# Changes to a minibinder against a BrnT family toxin

The target is a bacterial toxin of the BrnT family.

Target sequence: MEFEWDEKKAVLNYRKHKIKFEDAIHIFLRFTLEWEDNRHDYGESRFIALGTFDGRVVCCVYTDRGDVRRIISAWKADSHEQRTYYTALSRYAAQGEDGLDGV

Starting binder sequence: MLSEEQKRKVRELLEKEIEKYKGDPRAQAILYAALELLESDLLGFDIVKLVDGDGVVIKMLKLRFDENNNPVIYEIKLQ

Structure prediction before any mutation:
């Protein structure tokens, strides 16, 4: 998977959120929780992804154009987003065997 | 942004699906994720997914409202 972004947006994102897009893309090397961003009609499908990088939960907005993932924004997850991520991860990582919950 | 009535209907649908998979926390993972997103007003219609480190979609939930404004899960991948 290849990544791209607008350099001006990357600079503005770093000033506001202190997250470099070069770092944020590493969240896609691990488990992510993602949902479609339908707040506006962007003319393209956008997703919000929660993942981990450097011991932190990071939010990343992206859109895919063929084999290239375009990064639109990234920020440190707030407490609600962090809880949502770890709930999904822990439930996915659970054994799923009923005996562990009952015994 | 969902209305309060829409939010209540979606919560009820998700809670019903969670109960359907009682005792299977891996299958429930995406449903709880959607519920948390809903309660935080973050749930984006229509798609919620869990993705592994290789980019493979491992769980997926697709939601929409029908013509009567009732929420419907129209696709679900739990395995």
């Amino acid at each position: 998977m290849e990544f791209e972004w607008d350099e001006k947006k990357a600079v503005l994102n770093y000033r506001k959120h202190k997250i470099k897009f070069e770092d944020a893309i590493h969240i896609f090397l691990r488990f992510t929780l993602e949902w479609e961003d339908n707040r506006h009609d962007y003319g393209e499908s956008r997703f919000i992804a929660l993942g981990t990088f450097d011991g932190r939960v990071v939010c990343c907005v992206y859109t895919d154009r063929g084999d290239v993932r375009r990064i639109i924004s990234a920020w440190k997850a707030d407490s609600h987003e962090q809880r949502t991520y770890y709930t999904a991860l822990s439930r996915y990582a659970a054994q799923g065997e009923d005996g562990l919950d009952g015994v | 942004m969902l209305s309060e009535e829409q939010k209540r209907k979606v919560r009820e649908l998700l809670e019903k699906e969670i109960e359907k998979y009682k005792g299977d926390p891996r299958a429930q993972a995406i449903l709880y994720a959607a519920l948390e997103l809903l309660e935080s007003d973050l749930l984006g219609f229509d798609i919620v997914k869990l993705v592994d480190g290789d980019g493979v979609v491992i769980k997926m939930l697709k939601l929409r409202f029908d013509e009567n404004n009732n929420p419907v899960i129209y696709e679900i991948k739990l395995q």

All structures and binding effects described here are predicted by computation, not measured in a laboratory.

## Trial 1: Gly53Ser

Gly53Ser, in the binder's first strand, decreases predicted affinity relative to the starting design, which is the first parent. Glycine lies lightly against the target's Phe28, Leu29, Arg30 and Phe31. Serine makes firmer contact with Arg30, but the backbone hydrogen bond from binder Asp46 to target Glu36 disappears. The added contact brings no net benefit.

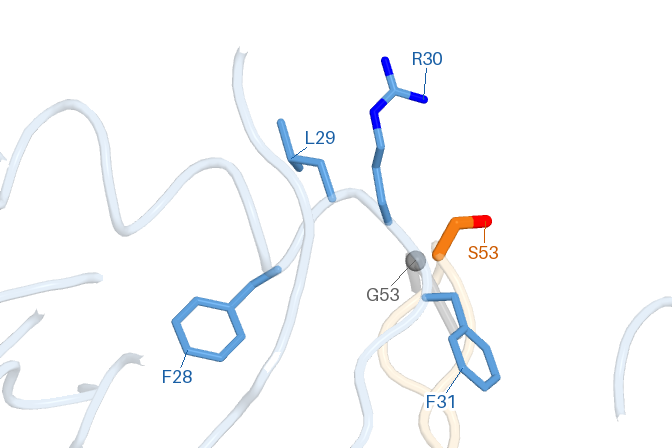
Gly53Ser beside target Phe28, Leu29, Arg30 and Phe31, with the old side chain gray, the new one orange and target residues blue. Here and below, any dashes link polar atoms that lie close in one sampled model; the text counts only contacts that most of the models share.

## Trial 2: Phe45Tyr

Phe45Tyr, in the binder loop before the first strand, is predicted to impair binding. Phenylalanine uses its backbone to hydrogen-bond to target Asn38, whereas tyrosine only grazes that residue, and its hydroxyl finds no partner on the target. Binder Leu42 gains contact with target Trp35, but Arg26 and Ala29, in the binder's second helix, lose their hold on target Tyr92.

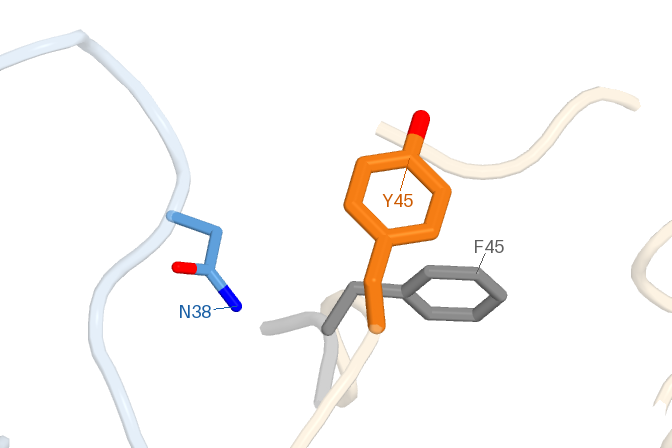
Phe45Tyr near target Asn38.

## Trial 3: Asp52Asn

With Asp52Asn, predicted affinity is about the same, and the parent stays. This first-strand residue makes only glancing contact with target Phe28 and Arg30, and the amide also brushes Phe31. The negative charge seems to matter little here. Binder Arg26 and Ala29 again release target Tyr92, so that loss alone need not be costly.

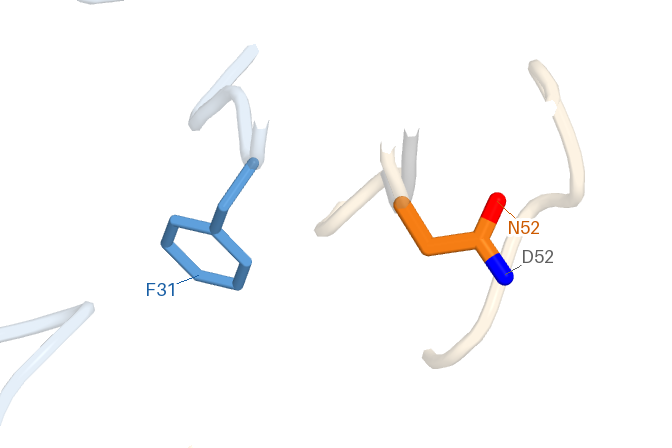
Asp52Asn near target Phe31.

## Trial 4: Ile58Tyr

The modelled interaction gets weaker with Ile58Tyr, in the binder's second strand. Isoleucine rests against the rings of target Phe31 and Tyr92. Tyrosine keeps the Tyr92 contact and hydrogen-bonds to target Gln95, but gives up Phe31, while binder Arg26 and Ala29 lose Tyr92. A branched hydrocarbon probably fits this aromatic patch better.

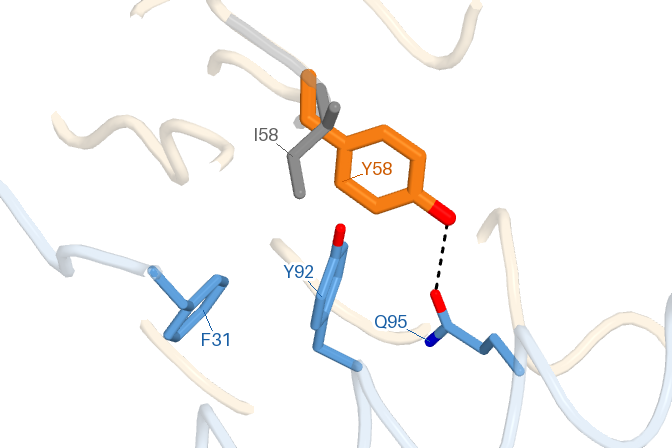
Ile58Tyr with target Phe31, Tyr92 and Gln95.

## Trial 5: Phe45Gly

Phe45Gly is predicted to improve binding, and this design becomes the parent. Position 45 loses its backbone hydrogen bond to target Asn38 and now only skims Glu36 and Asn38. Binder Leu42 settles against target Trp35, but it also does so with Phe45Tyr, so the contacts do not explain the gain. Glycine may let the loop adopt backbone angles that larger residues disfavor.

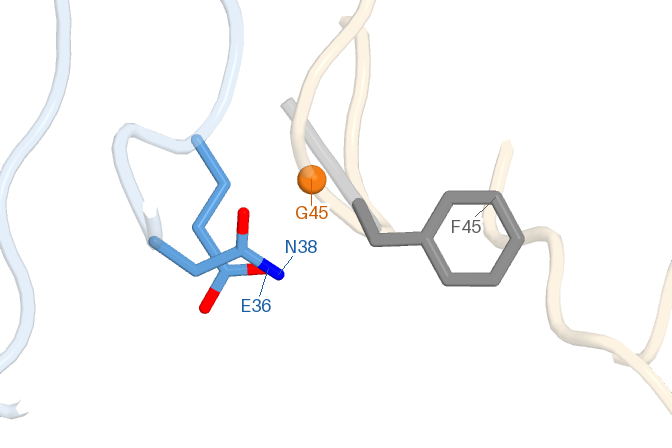
Phe45Gly near target Glu36 and Asn38.

## Trial 6: Val51Lys

Predicted affinity decreases sharply with Val51Lys. In the binder's first strand, valine pairs its backbone with target Thr32 and leans on Glu34. Lysine keeps these contacts and adds a salt bridge to Glu34 and a hydrogen bond to target Tyr62, while binder Asp46 gains a hydrogen bond to target Asn38.

However, the new positive charge sits near target Arg69, and binder Lys49 loses its own packing and salt bridge with Glu34. The two lysines appear to compete for one partner in a region that is already partly positive.

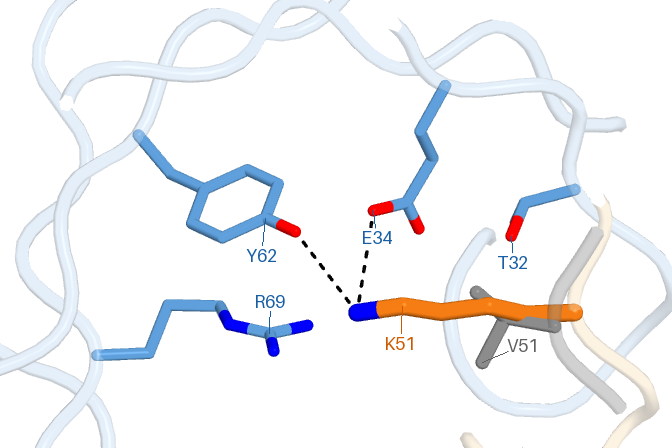
Val51Lys with target Thr32, Glu34, Tyr62 and Arg69.

## Trial 7: Lys49Pro

Lys49Pro, also in the first strand, is far inferior to the parent by the score. Lysine pairs its backbone with target Glu34, forms a salt bridge with that residue, lies against it and Phe47, and hydrogen-bonds to Tyr62. The proline variant cannot be placed reliably on the target, so its contacts are unknown. Proline lacks a backbone NH and distorts strands, which probably disrupts the pairing between the proteins.

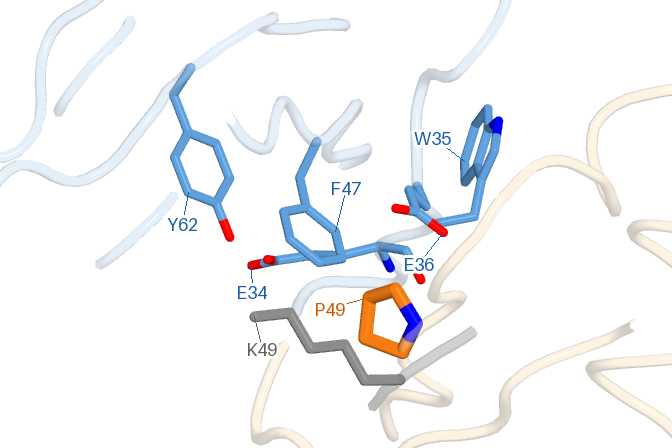
Lys49Pro laid onto the earlier design's pose, with target Glu34, Trp35, Glu36, Phe47 and Tyr62.

## Trial 8: Lys49Ser

Lys49Ser weakens the modelled interaction, though less than proline does. Serine preserves the backbone pairing with target Glu34 but loses the salt bridge, the packing and the hydrogen bond to Tyr62. Binder Ile47 also stops resting against target Glu36. Together, the two variants suggest that both the backbone and the long, charged side chain of Lys49 contribute.

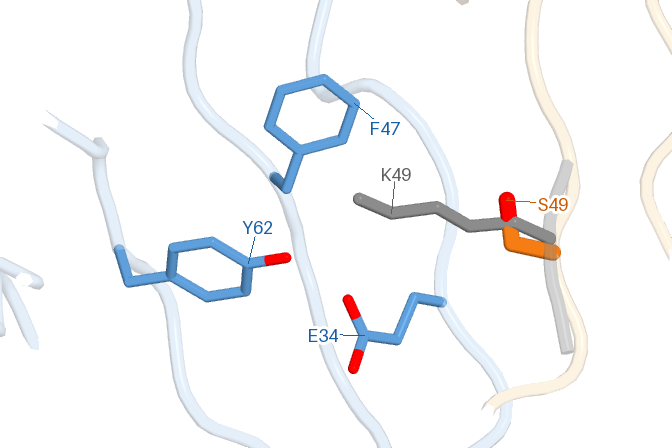
Lys49Ser with target Glu34, Phe47 and Tyr62.

## Trial 9: Ala33Phe

Ala33Phe, in the binder's second helix, lowers predicted affinity. Alanine has only faint contact with target Leu33 and Ala88, while phenylalanine presses against Leu33, Glu34, Trp35 and Thr84. Other contacts give way: binder Leu37 loses target Thr84, Ile47 loses its packing with Glu36, and Arg26 loses its hydrogen bond to Tyr92. The ring may wedge the surfaces apart.

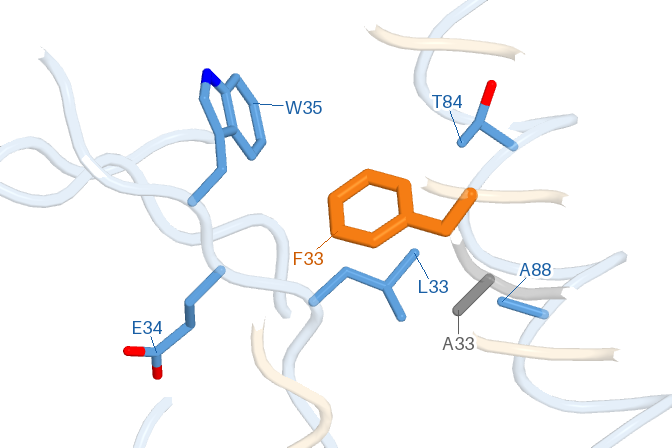
Ala33Phe with target Leu33, Glu34, Trp35, Thr84 and Ala88.

## Trial 10: Gly53Asp

By the score, Gly53Asp is inferior to the parent. Like serine, aspartate replaces glycine's light contacts with packing against target Arg30. No salt bridge forms despite the opposite charges, and binder Arg26 loses target Tyr92. Having an arginine nearby is evidently not enough to make an acidic residue useful.

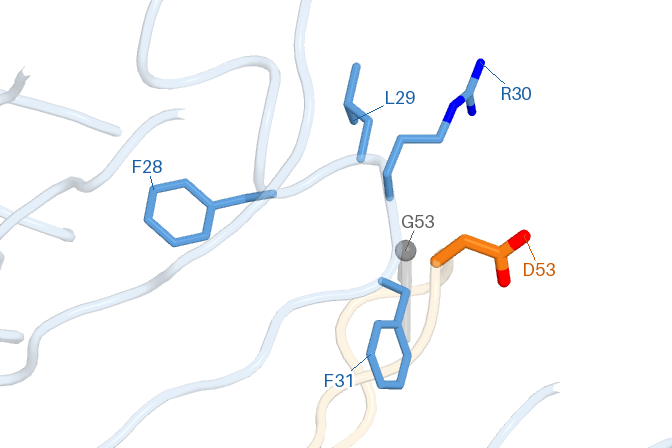
Gly53Asp beside target Phe28, Leu29, Arg30 and Phe31.

## Trial 11: Gly44Tyr

Predicted affinity increases with Gly44Tyr, which is carried forward alongside Phe45Gly. In the binder loop, glycine offers only a backbone hydrogen bond to target Asn38. Tyrosine also bonds to Asn38 through its backbone and lays its ring against target Asp37, Arg39 and Ile48. Binder Gly45 gains a backbone hydrogen bond with target Glu36. The broad ring probably helps by covering Ile48 and the nonpolar parts of the charged residues.

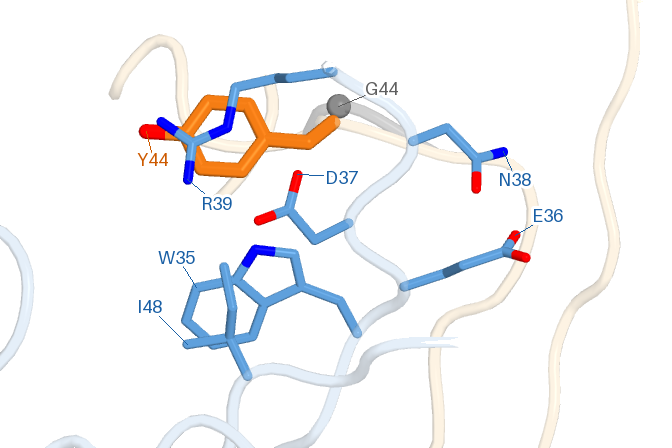
Gly44Tyr with target Trp35, Glu36, Asp37, Asn38, Arg39 and Ile48.

## Trial 12: Tyr44Trp

Tyr44Trp leaves the modelled interaction essentially unchanged, so tyrosine stays. Tryptophan covers the same target residues, Asp37, Arg39 and Ile48, and keeps the backbone bond with Asn38. New contacts of binder Pro25 with target Ala94 and binder Lys59 with target Tyr92 bring no clear gain. The site seems to accept either ring, with no special need for the hydroxyl.

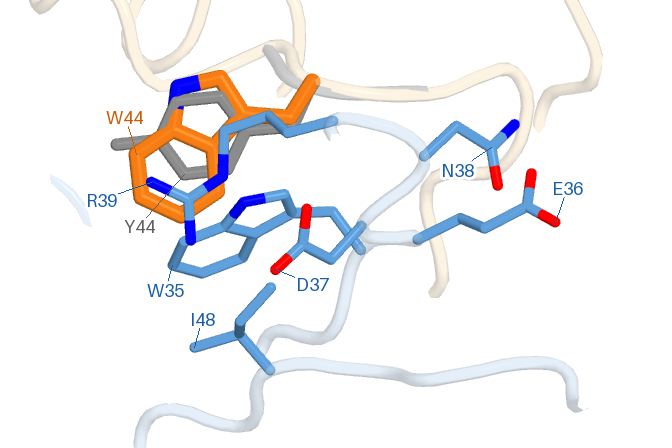
Tyr44Trp with target Trp35, Glu36, Asp37, Asn38, Arg39 and Ile48.

## Trial 13: Tyr44Lys

Tyr44Lys is predicted to impair binding. The ring's contacts and the backbone bond with target Asn38 vanish, and lysine merely brushes Glu36 and Asn38. It forms no salt bridge with the target's nearby acidic residues, and a new contact between binder Leu37 and target Leu33 does not compensate. This supports the inference that position 44 benefits from a flat aromatic surface.

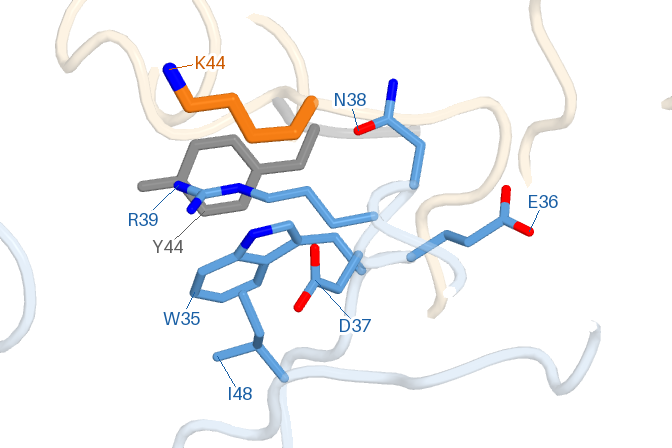
Tyr44Lys with target Trp35, Glu36, Asp37, Asn38, Arg39 and Ile48.

## Trial 14: Lys49Pro

Repeated on the parent carrying Tyr44, Lys49Pro again causes a large decrease in predicted affinity. Lysine still engages target Glu34, Phe47 and Tyr62 in this parent, while the proline variant again has no trustworthy binding arrangement. The added loop contacts apparently cannot rescue a disrupted strand.

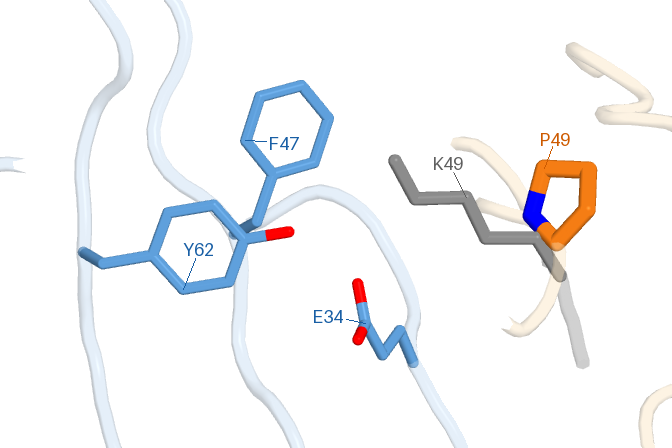
Lys49Pro with target Glu34, Phe47 and Tyr62.

## Trial 15: Lys59Gln

The modelled interaction gets stronger with Lys59Gln, and the change joins the parent. From the binder's second strand, lysine makes only marginal contact with target Tyr92. Glutamine instead hydrogen-bonds to target Gln95. Binder Asp52 also gains a hydrogen bond to Tyr92, while binder Pro25 loses contact with Gln95. A neutral amide can both donate and accept hydrogen bonds, which may suit this polar part of the target helix.

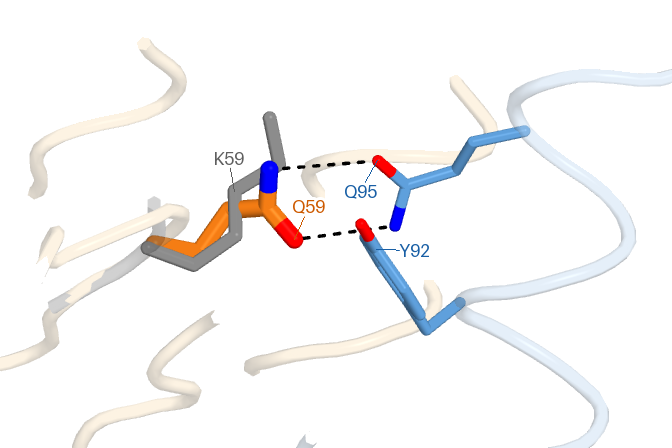
Lys59Gln with target Tyr92 and Gln95.

## Trial 16: Asp46Gly

Asp46Gly makes little difference to predicted affinity and is not kept. In the binder loop, aspartate makes a backbone hydrogen bond to target Glu36 but also brings two negative charges close together. Glycine removes both the bond and the repulsion. Binder Tyr44 loses target Asp37 and Ile48, and binder Asp52 loses its bond to target Tyr92. The charge relief may roughly offset these losses.

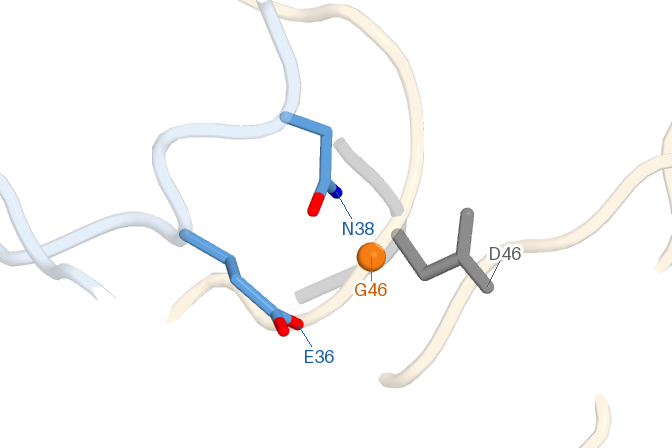
Asp46Gly near target Glu36 and Asn38.

## Trial 17: Gly45Ser

Predicted affinity decreases with Gly45Ser. Where glycine only skims the target, serine restores a backbone hydrogen bond to Asn38, and binder Pro25, Arg26 and Ala29 gain contacts with target Gln95 or Tyr92. However, binder Tyr44 loses target Asp37 and Ile48, and binder Asp46 loses its backbone bond to Glu36. Since even a small side chain is disfavored, glycine's advantage probably lies in the loop shape it allows.

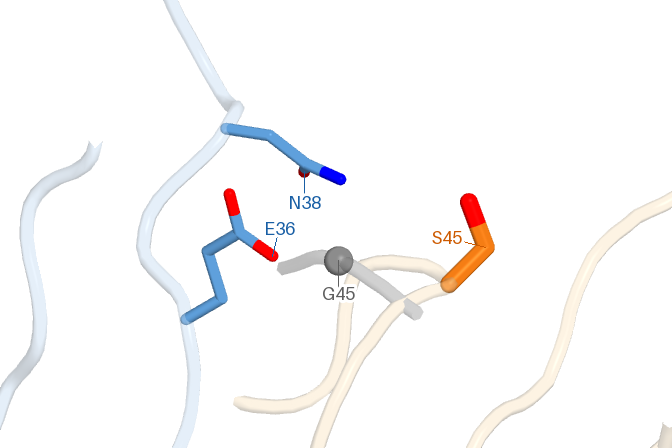
Gly45Ser near target Glu36 and Asn38.

## Trial 18: Tyr32His

Tyr32His is about level with the parent by the score, and tyrosine is retained. From the binder's second helix, either ring lies against target Arg91, although with histidine binder Leu37 loses target Thr84. The smaller ring seems sufficient for this contact.

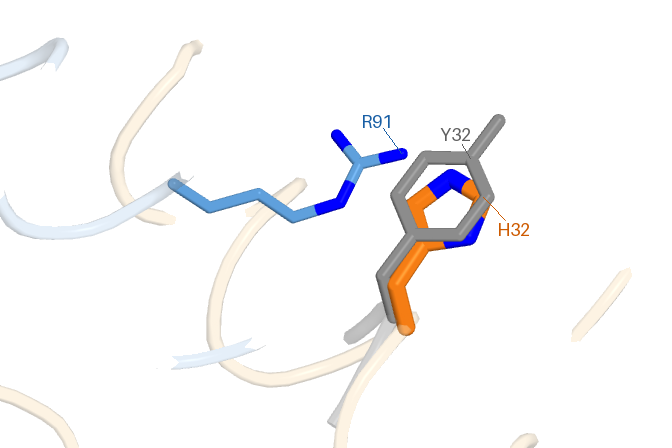
Tyr32His beside target Arg91.

## Trial 19: Gly53Ser

On the present parent, Gly53Ser leaves predicted affinity about the same and is not adopted. Serine again meets target Arg30, while binder Asp52 loses its bond to target Tyr92 and binder Ile58 loses target Phe31. The same change is unfavorable in the starting design, so its effect may depend on the surrounding sequence. The contacts do not explain the difference.

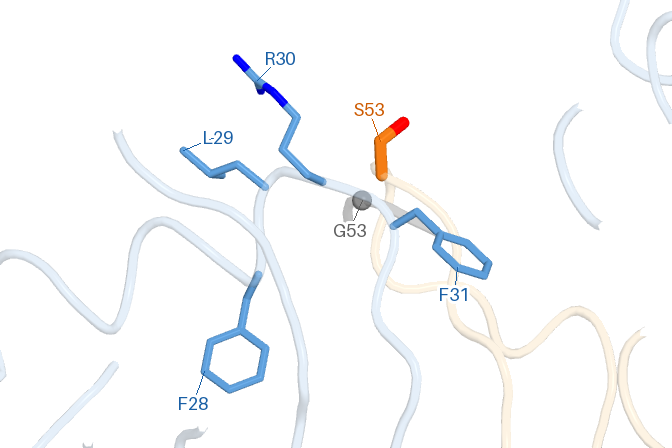
Gly53Ser beside target Phe28, Leu29, Arg30 and Phe31.

## The final design

The best design carries Gly44Tyr, Phe45Gly and Lys59Gln. It is far superior to the starting design by the score, and its interface is predicted with confidence.

Final binder sequence: MLSEEQKRKVRELLEKEIEKYKGDPRAQAILYAALELLESDLLYGDIVKLVDGDGVVIQMLKLRFDENNNPVIYEIKLQ

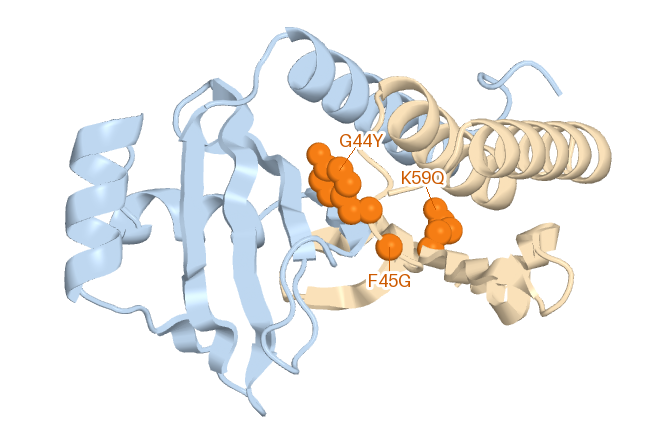
The final complex, with the target pale blue, the binder pale orange and the side chains that differ from the start as orange spheres.

## What this target wants from a binder

The predictions favor an intact strand pairing, with binder Ile47, Lys49 and Val51 bonded through their backbones to target Glu36, Glu34 and Thr32. Position 49 does best with lysine, whose long, positive side chain reaches Glu34 and Tyr62. Proline at 49 and a second lysine at 51 are the most strongly disfavored changes.

In the preceding binder loop, the predictions favor tyrosine or tryptophan at 44, against target Asp37, Arg39 and Ile48, followed by glycine at 45. In the second strand, they favor isoleucine over tyrosine at 58, against target Phe31 and Tyr92, and glutamine over lysine at 59, facing Gln95.

Tyrosine or histidine serves at binder position 32, beside target Arg91. Binder Leu37 and Leu42 cover target Trp35, and Leu50 meets Phe31 and Leu33, though these leucines are not varied. Finally, the predictions favor keeping alanine at 33 and glycine at 53, where the larger residues tried add local contacts without improving the design.